# Design review: a minibinder against Intracellular protease 1

The target was Intracellular protease 1, also called Intracellular protease I.

Target sequence: MAGKIAILLDDGFEDLEFFYPYFRVQEDNFEPVVLGVEPKLAKGKNGLYFQITETLAKHKPEEFVGLYIPGGHAPDRLRRFDEVKEFVSAFYKLGRPIGTICHGPQVLISAKVVEGVTMTSVSAIKDDLENAGAIWVNQPVVVDKNIVSSRVPDDLPFNLPALLALLPK

Starting binder sequence: DEEEEKEKRKKLTEKFFKILVKLMKKIQKKKKKKDDSDEEIKKDIEELLELIKKFDDPKHQNLYRKLFDQVLPLIN

This is the structural model for those sequences.
Amino acid sequence: MAGKIAILLDDGFEDLEFFYPYFRVQEDNFEPVVLGVEPKLAKGKNGLYFQITETLAKHKPEEFVGLYIPGGHAPDRLRRFDEVKEFVSAFYKLGRPIGTICHGPQVLISAKVVEGVTMTSVSAIKDDLENAGAIWVNQPVVVDKNIVSSRVPDDLPFNLPALLALLPK
Amino acid sequence: DEEEEKEKRKKLTEKFFKILVKLMKKIQKKKKKKDDSDEEIKKDIEELLELIKKFDDPKHQNLYRKLFDQVLPLIN
């Protein structure tokens, strides 16, 4: 295995924005480890689901070579927990790649790691990102520093290859 | 050979999710009762099953089958 990639999850995740990265990283021999604030059967916004068995509290950021934050409603639930903000901030300071999409950047805003970063998202949080100090652009994928961002599920084929290109081989 | 198998799996994964994206959109349209898409949905289902069979290892087949089994109840 080339390393572990943490994927943050909670209820209301966008089904494809979670499952595509979850499967896709394994094709490059990375182990996806899905982390929540508590064990639960997380339901996606379109009816798919995933059993979360691992928690942020049981893991250190240094264990992971990459971090992925899917969109949907889950980022809004995750961003309010101090342990989520602390994990993401600590991971960012390692200088390792972070992939995100859609509403996923809400977590990065709350972790205060978007200042001066050129990135994208779903258009609904453009103002949020700009007010937090990011430079928002409308592109299918944006790579700046170690943050790889995209907008919607149709952008996933651009998002994951760009993230994987930054990871150790 | 390992590099060829990795590239083959990546292509299968991309095909699987391309079809799944289209299928999830069709399921949402059917719930709104716009058009009868049962034949198109059935075709997508059969195509996903065939793609699962093309993976060369039981671990990947089982993983994709578990996801596929979640989709079936959404059709009705």
């Amino acid at each position: 295995m080339a390393g572990k990639i943490a994927i943050l999850l909670d209820d209301g995740f966008e089904d494809l924005e979670f499952f595509y990265p979850y499967f896709r990283v394994q094709e490059d021999n990375f182990e996806p480890v899905v982390l929540g604030v508590e064990p639960k059967l997380a339901k996606g916004k379109n009816g798919l689901y995933f059993q979360i068995t691992e928690t942020l509290a049981k893991h250190k950021p240094e264990e992971f070579v990459g971090l992925y934050i899917p969109g949907g409603h889950a980022p809004d639930r995750l961003r309010r927990f101090d342990e989520v903000k602390e994990f993401v901030s600590a991971f960012y300071k390692l200088g390792r790649p972070i992939g995100t999409i859609c509403h996923g950047p809400q977590v990065l805003i709350s972790a205060k790691v978007v200042e001066g970063v050129t990135m994208t998202s779903v258009s609904a949080i453009k103002d949020d990102l700009e007010n937090a100090g990011a430079i928002w652009v409308n592109q299918p994928v944006v790579v700046d520093k170690n943050i790889v961002s995209s907008r919607v599920p149709d952008d996933l084929p651009f998002n994951l290859p760009a993230l994987l290109a930054l990871l150790p081989k | 050979d390992e590099e060829e198998e990795k590239e083959k799996r990546k292509k299968l994964t991309e095909k699987f999710f391309k079809i799944l994206v289209k299928l999830m959109k069709k399921i949402q349209k059917k719930k709104k009762k716009k058009d009868d898409s049962d034949e198109e949905i059935k075709k997508d289902i059969e195509e996903l099953l065939e793609l699962i069979k093309k993976f060369d290892d039981p671990k990947h087949q089982n993983l994709y089958r578990k996801l596929f089994d979640q989709v079936l109840p959404l059709i009705n």

All structures were computer models, and their binding outcomes were predicted, not measured.

## Step 1: Met24Val + Leu67Phe

The Met24Val + Leu67Phe variant looked like a far worse binder in the predictions than its parent, the best design so far (here, the starting design). Binder Met24, on helix 1, had grazed target Asn46 and Leu48, while Leu67, on helix 3, had rested against target Phe19 and Phe23. The variant could not be placed reliably, so its contacts were unknown. Phenylalanine may have crowded those rings, but the two changes could not be separated.

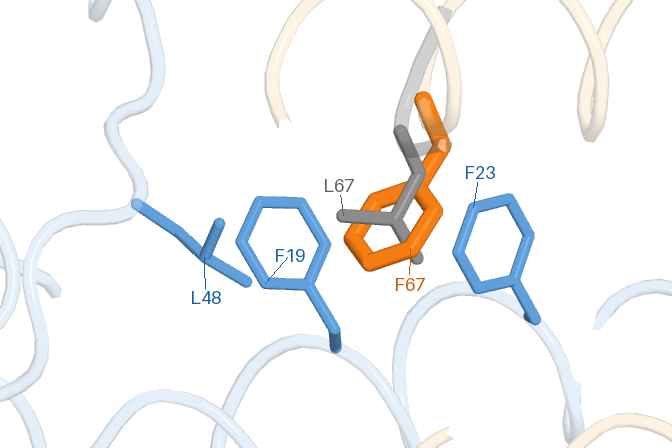
Leu67Phe near target Phe19, Phe23 and Leu48, with the old side chain gray, the new one orange and target residues blue. These views use one predicted model apiece and draw its polar contacts as dashes; only those that persist from model to model count as bonds in the text.

## Step 2: Leu63Ala + Gln70Arg

Swapping in Leu63Ala + Gln70Arg, both on helix 3, left a much weaker predicted binder. Alanine hardly reached target Phe23, which leucine had covered. Arginine kept glutamine's hydrogen bond to the backbone of target Tyr49 but not its packing against that residue. The salt bridge from binder Glu14 to target Arg24 also disappeared. Poorer packing at both aromatic residues was a plausible cause.

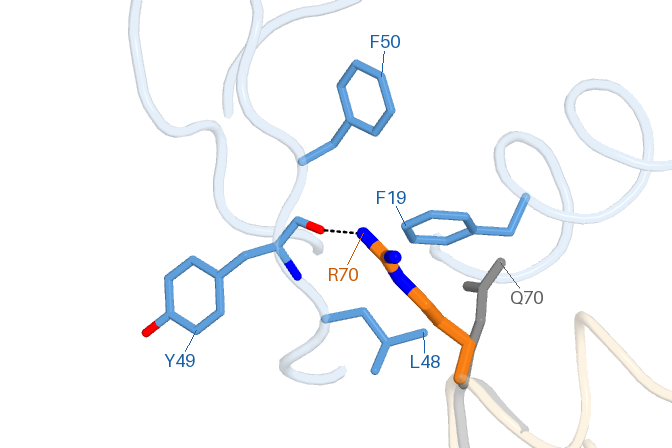
Gln70Arg near target Phe19, Leu48, Tyr49 and Phe50, with the old binder laid onto the new pose.

## Step 3: Val21Trp + Gln70Tyr

Following Val21Trp + Gln70Tyr, the complex was predicted to be far less stable. Binder Val21, on helix 1, had leaned on target Leu16, and Gln70 had both packed against and hydrogen-bonded to target Tyr49. No trustworthy binding arrangement emerged for the variant. Either large ring might have been too bulky for its site.

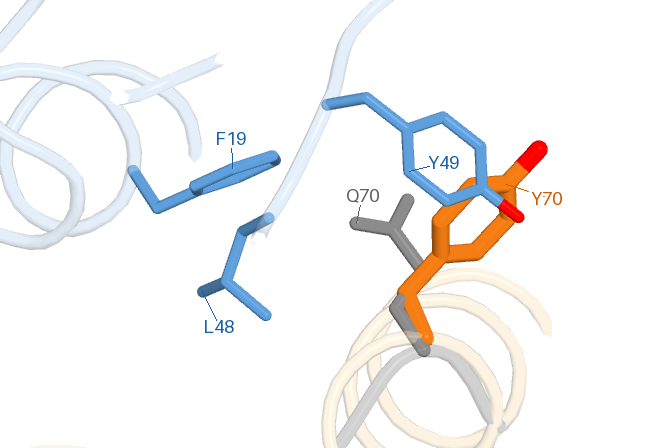
Gln70Tyr near target Phe19, Leu48 and Tyr49, with the variant laid onto the earlier design's pose.

## Step 4: Arg9Ala

Arg9Ala, on helix 1, tended to worsen predicted binding. Arginine had formed a salt bridge with target Glu27, which alanine only brushed. Binder His60 lost its hydrogen bond to Glu27 and binder Glu14 its salt bridge to target Arg24, although binder Tyr64 gained a hydrogen bond to Glu27. Alanine was probably too short to support this polar cluster.

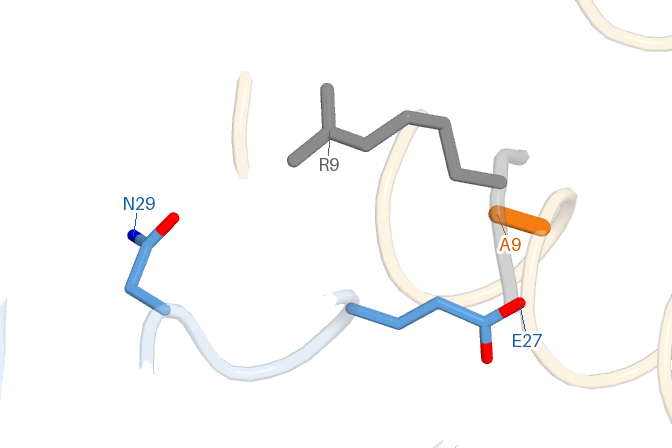
Arg9Ala near target Glu27 and Asn29.

## Step 5: Val21Lys + Leu63Pro

The Val21Lys + Leu63Pro variant, set against the parent, was a stronger predicted binder and became the new parent. Lys21 preserved the packing on target Leu16 and added a salt bridge to target Asp154. Lysine's hydrocarbon stem and charged tip suit such a pair of neighbours. Pro63 still lay against target Phe23, though proline often strains a helix.

The gain came despite binder Arg9 and Glu14 losing their salt bridges to target Glu27 and Arg24, and binder His60 its hydrogen bond to Glu27. The new salt bridge was an appealing explanation, but neither change was tested alone.

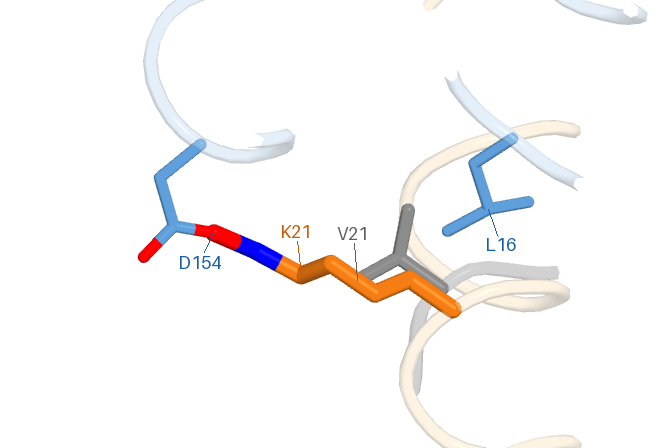
Val21Lys near target Leu16 and Asp154.

## Step 6: His60Phe + Pro73Glu

With His60Phe + Pro73Glu, predicted engagement with the target intensified, and both changes were carried forward. Neither helix 3 position had held a steady target contact in the parent. Phe60 now lightly touched target Gln26 and Glu27, while Glu73 packed against target Tyr49 and hydrogen-bonded to it. Binder Leu67 also picked up target Leu48. Glutamate can accept a hydrogen bond from a tyrosine hydroxyl, and removing proline may have steadied the helix, but the credit belonged to the pair.

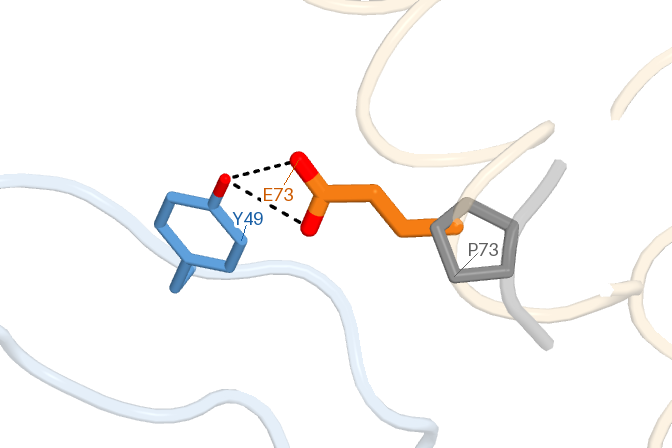
Pro73Glu near target Tyr49.

## Step 7: Thr13Val + Glu73Leu

The Thr13Val + Glu73Leu variant looked like a worse binder than the parent in the models. On helix 1, valine retained threonine's packing against target Glu27 but had no hydroxyl to keep the hydrogen bond. Leu73 lost the hydrogen bond to target Tyr49 and scarcely met that residue. The result suggested that at least one of these polar groups mattered.

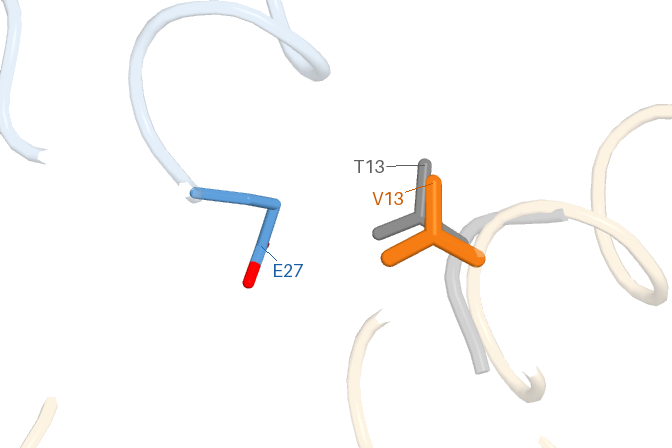
Thr13Val near target Glu27.

## Step 8: Arg9Thr

With Arg9Thr swapped in, the design was expected to bind much like the parent, which was retained. Binder Arg9 by now only skimmed target Glu27 and Asn29. Threonine packed against Glu27, as did binder Phe60. Unlike in step 4, there was no salt bridge to lose, which may explain the tolerance.

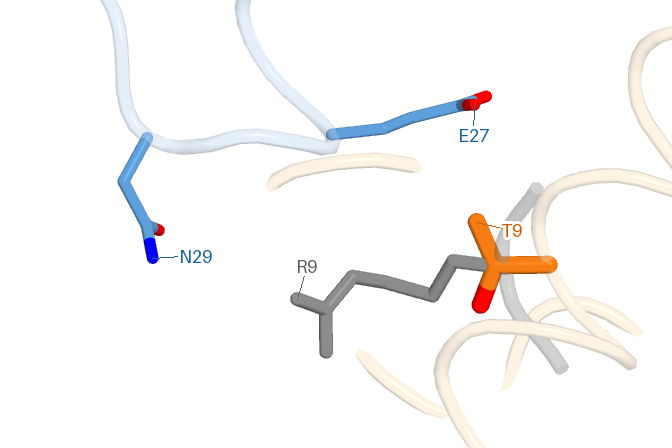
Arg9Thr near target Glu27 and Asn29.

## Step 9: Pro63Met

Following Pro63Met, the modelled complex was more stable, and this variant became the parent. Proline had packed only against target Phe23, whereas methionine also reached Gln26 and Glu27. Its long, flexible side chain probably filled the site better, and it is more comfortable in a helix.

Contacts on helix 1 shifted too. Binder Arg9 settled against target Glu27 and hydrogen-bonded to its backbone. Binder Thr13 gained packing on target Tyr20, while binder Glu14 lost its packing and hydrogen bond there. An unfavorable approach between the positive charges of binder Lys10 and target Arg24 disappeared.

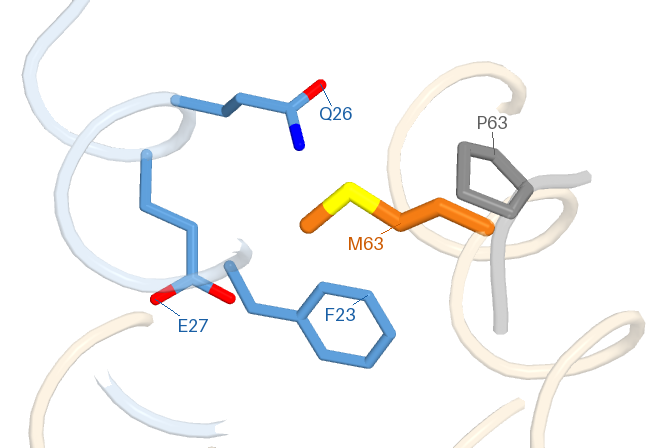
Pro63Met near target Phe23, Gln26 and Glu27.

## Step 10: Lys10Ile + Glu14Asp

Lys10Ile + Glu14Asp, both on helix 1, tended to leave predicted binding alone and were not kept. Isoleucine lay against target Arg24 as lysine had. Aspartate kept the contact with target Pro157 and added packing and a hydrogen bond at Tyr20.

Elsewhere, binder Lys6 gained a salt bridge to target Asp28, and binder Thr13 shifted its packing from target Arg24 to Glu27. Binder Arg9 lost its hydrogen bond to the Glu27 backbone, and binder Phe17 slipped off target Leu16. Gains and losses may have cancelled.

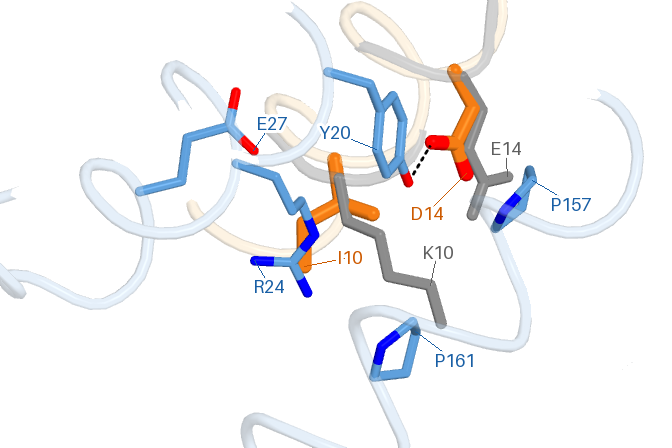
Lys10Ile + Glu14Asp near target Tyr20, Arg24, Glu27, Pro157 and Pro161.

## Step 11: Glu14Asp

The Glu14Asp variant, set against the parent, was a roughly equivalent predicted binder, so the parent stayed. The shorter acid again held target Pro157 and hydrogen-bonded to Tyr20. That bond brought no evident benefit, perhaps because it merely replaced bonds to water. Together with step 10, this implied that Lys10Ile had also done little.

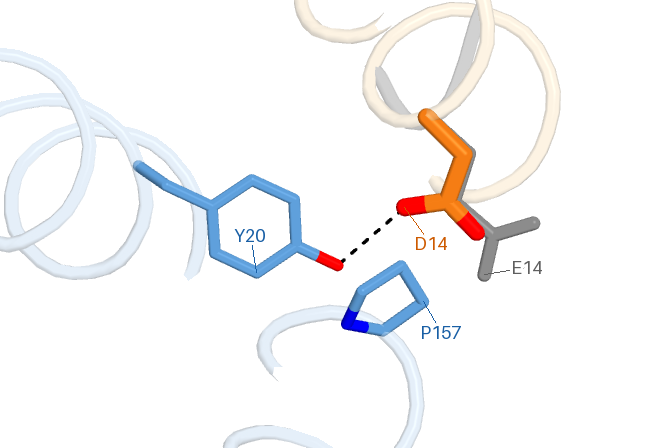
Glu14Asp near target Tyr20 and Pro157.

## Step 12: Leu67Val

With Leu67Val, predicted engagement with the target faded. Leucine had spanned target Phe19, Phe23 and Leu48; the shorter valine kept the rings but missed Leu48. Binder Arg9 and Met63 also stopped packing against target Glu27. This hydrophobic patch seemed to need leucine's reach, though valine's poorer fit to a helix may have contributed.

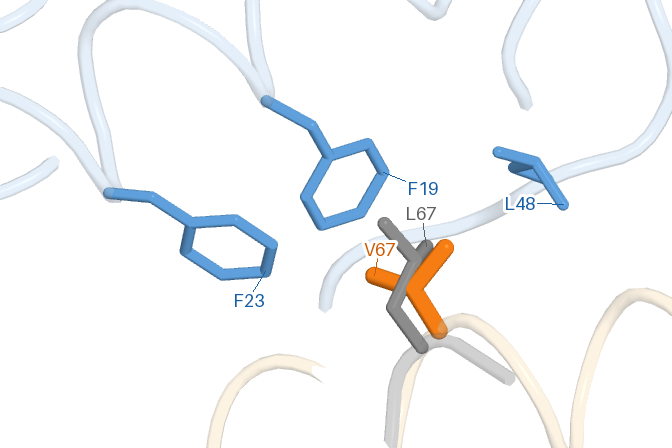
Leu67Val near target Phe19, Phe23 and Leu48.

## Step 13: Arg9Glu + Tyr64Trp

The Arg9Glu + Tyr64Trp variant looked like a far worse predicted binder than the parent. Glu9 gave up arginine's packing and hydrogen bond at target Glu27 and put a negative charge beside that acid. On helix 3, Trp64 still met target Phe23 but lacked tyrosine's hydrogen bond to Glu27.

Binder Met63 left Glu27, binder Thr13 moved onto it from target Tyr20 and Arg24, and binder Lys10 again approached the like charge of Arg24. Binder Glu14 regained its hydrogen bond to Tyr20. Both changes plausibly hurt at Glu27, in unknown proportions.

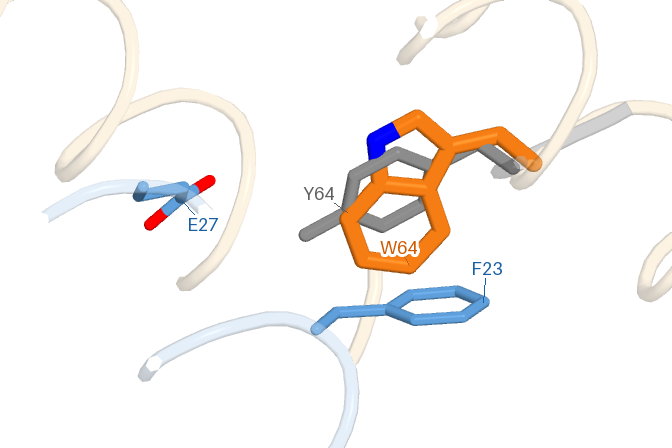
Tyr64Trp near target Phe23 and Glu27.

## Step 14: Val71Leu + Leu74Ser

Swapping in Val71Leu + Leu74Ser, near the end of helix 3, gave a much weaker predicted binder. Position 71 only grazed target Leu48 with either side chain. Leu74 had covered target Gly47, which serine hardly reached. Binder Glu73 lost its packing on target Tyr49, and binder Met63 its packing on target Glu27. Binder Glu14 returned to target Tyr20, and binder Lys10 neared the positive charge of target Arg24. Glycine leaves room for a large side chain to lie against the backbone, so losing Leu74 was a likely, though untested, cause.

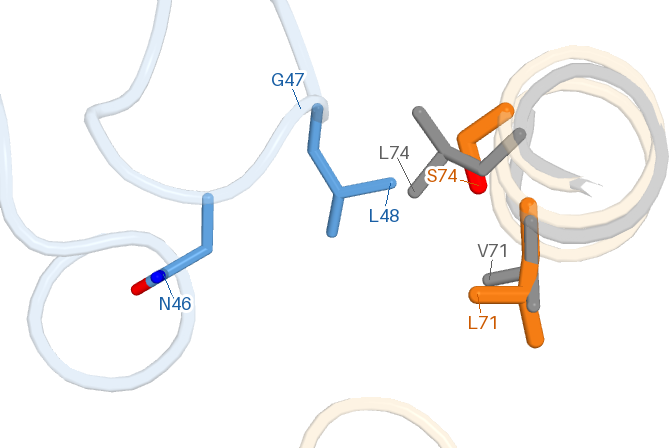
Val71Leu + Leu74Ser near target Asn46, Gly47 and Leu48.

## Step 15: Glu47Gln

Following Glu47Gln, the modelled complex was about equally stable, and the parent was retained. This binder position, on helix 2, made no lasting target contact as either residue, so its charge probably mattered little.

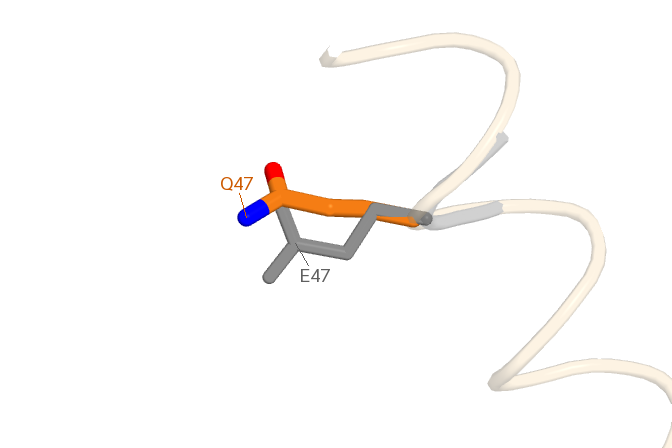
Glu47Gln, with no target residue close enough to be drawn.

## Step 16: Gln28Tyr

Gln28Tyr tended to leave predicted binding where it was and was not adopted. Binder Gln28, on helix 1, had just brushed target Asn46, and tyrosine found no steady partner. There was apparently little to lose at this edge.

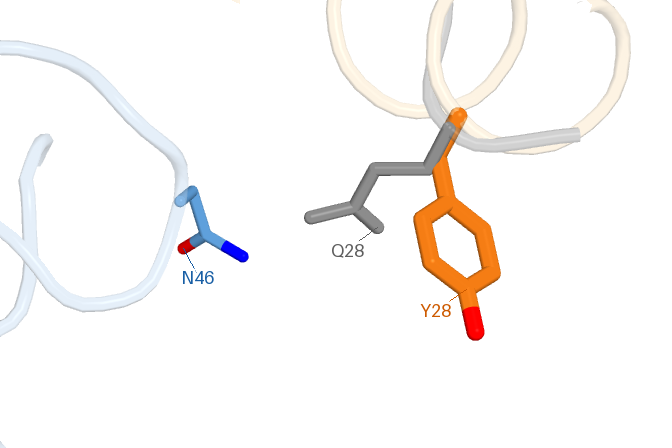
Gln28Tyr near target Asn46.

## Step 17: Gln28Met

The Gln28Met variant, set against the parent, was predicted to bind about equally well and was set aside. Methionine skimmed target Asn46 as glutamine had. Neither an aromatic nor a flexible hydrophobic side chain had found useful packing here.

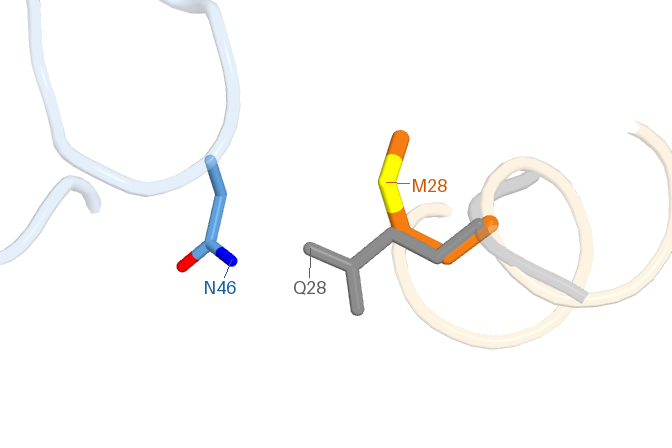
Gln28Met near target Asn46.

## Step 18: Lys6Arg + Arg9Tyr

With Lys6Arg + Arg9Tyr, both on helix 1, predicted engagement remained roughly steady, and the parent stood. Lys6 had packed against target Asp28, whereas Arg6 only grazed Glu27, Asp28 and Asn29. Tyr9 kept the packing on target Glu27 without arginine's hydrogen bond to its backbone. As with threonine, this suggested that position 9 could manage without a positive charge if it still packed against Glu27.

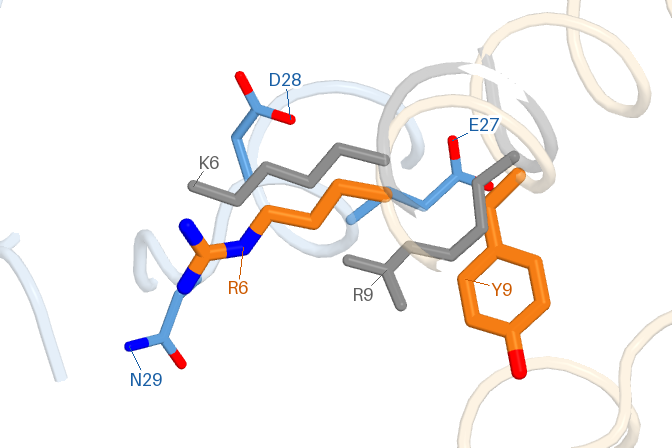
Lys6Arg + Arg9Tyr near target Glu27, Asp28 and Asn29.

## The best design

The best design came from step 9 and differed from the start by Val21Lys + His60Phe + Leu63Met + Pro73Glu. It was predicted to bind far better than the starting design, with a confidently modelled interface.

Final binder sequence: DEEEEKEKRKKLTEKFFKILKKLMKKIQKKKKKKDDSDEEIKKDIEELLELIKKFDDPKFQNMYRKLFDQVLELIN

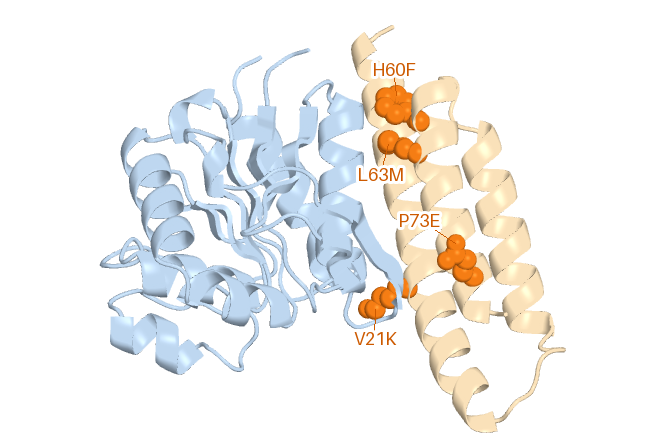
The whole final complex, with the target pale blue, the binder pale orange and the side chains that differ from the start as orange spheres.

## What the target wants from a binder

The predictions favored hydrophobic cover from helices 1 and 3 over target Leu16, Phe19, Tyr20, Phe23 and Leu48. Binder Phe17, Leu20, Met24, Met63, Tyr64 and Leu67 supplied it, with Leu74 over target Gly47 and Phe60 beside target Gln26 and Glu27. Single changes supported methionine over proline at binder position 63 and leucine over valine at 67. Phe17 and Leu20 were never varied.

Around this core, the favored designs had side chains that combined packing with a polar bond. Binder Lys21 served target Leu16 and Asp154, binder Gln70 and Glu73 held target Tyr49, and binder Thr13 and Tyr64 hydrogen-bonded to target Glu27. The evidence for these came from paired changes. Binder position 9 appeared to need a side chain that reached Glu27, while positions 6, 10, 14, 28 and 47 tolerated the changes tried.

The predictions argued against shortening Leu67 or trimming Arg9 to alanine. Less certainly, because the changes came in pairs, they disfavored an acid at binder position 9, small residues at 63 or 74, larger aromatics at 21, 64, 67 or 70, and nonpolar replacements for Thr13 and Glu73.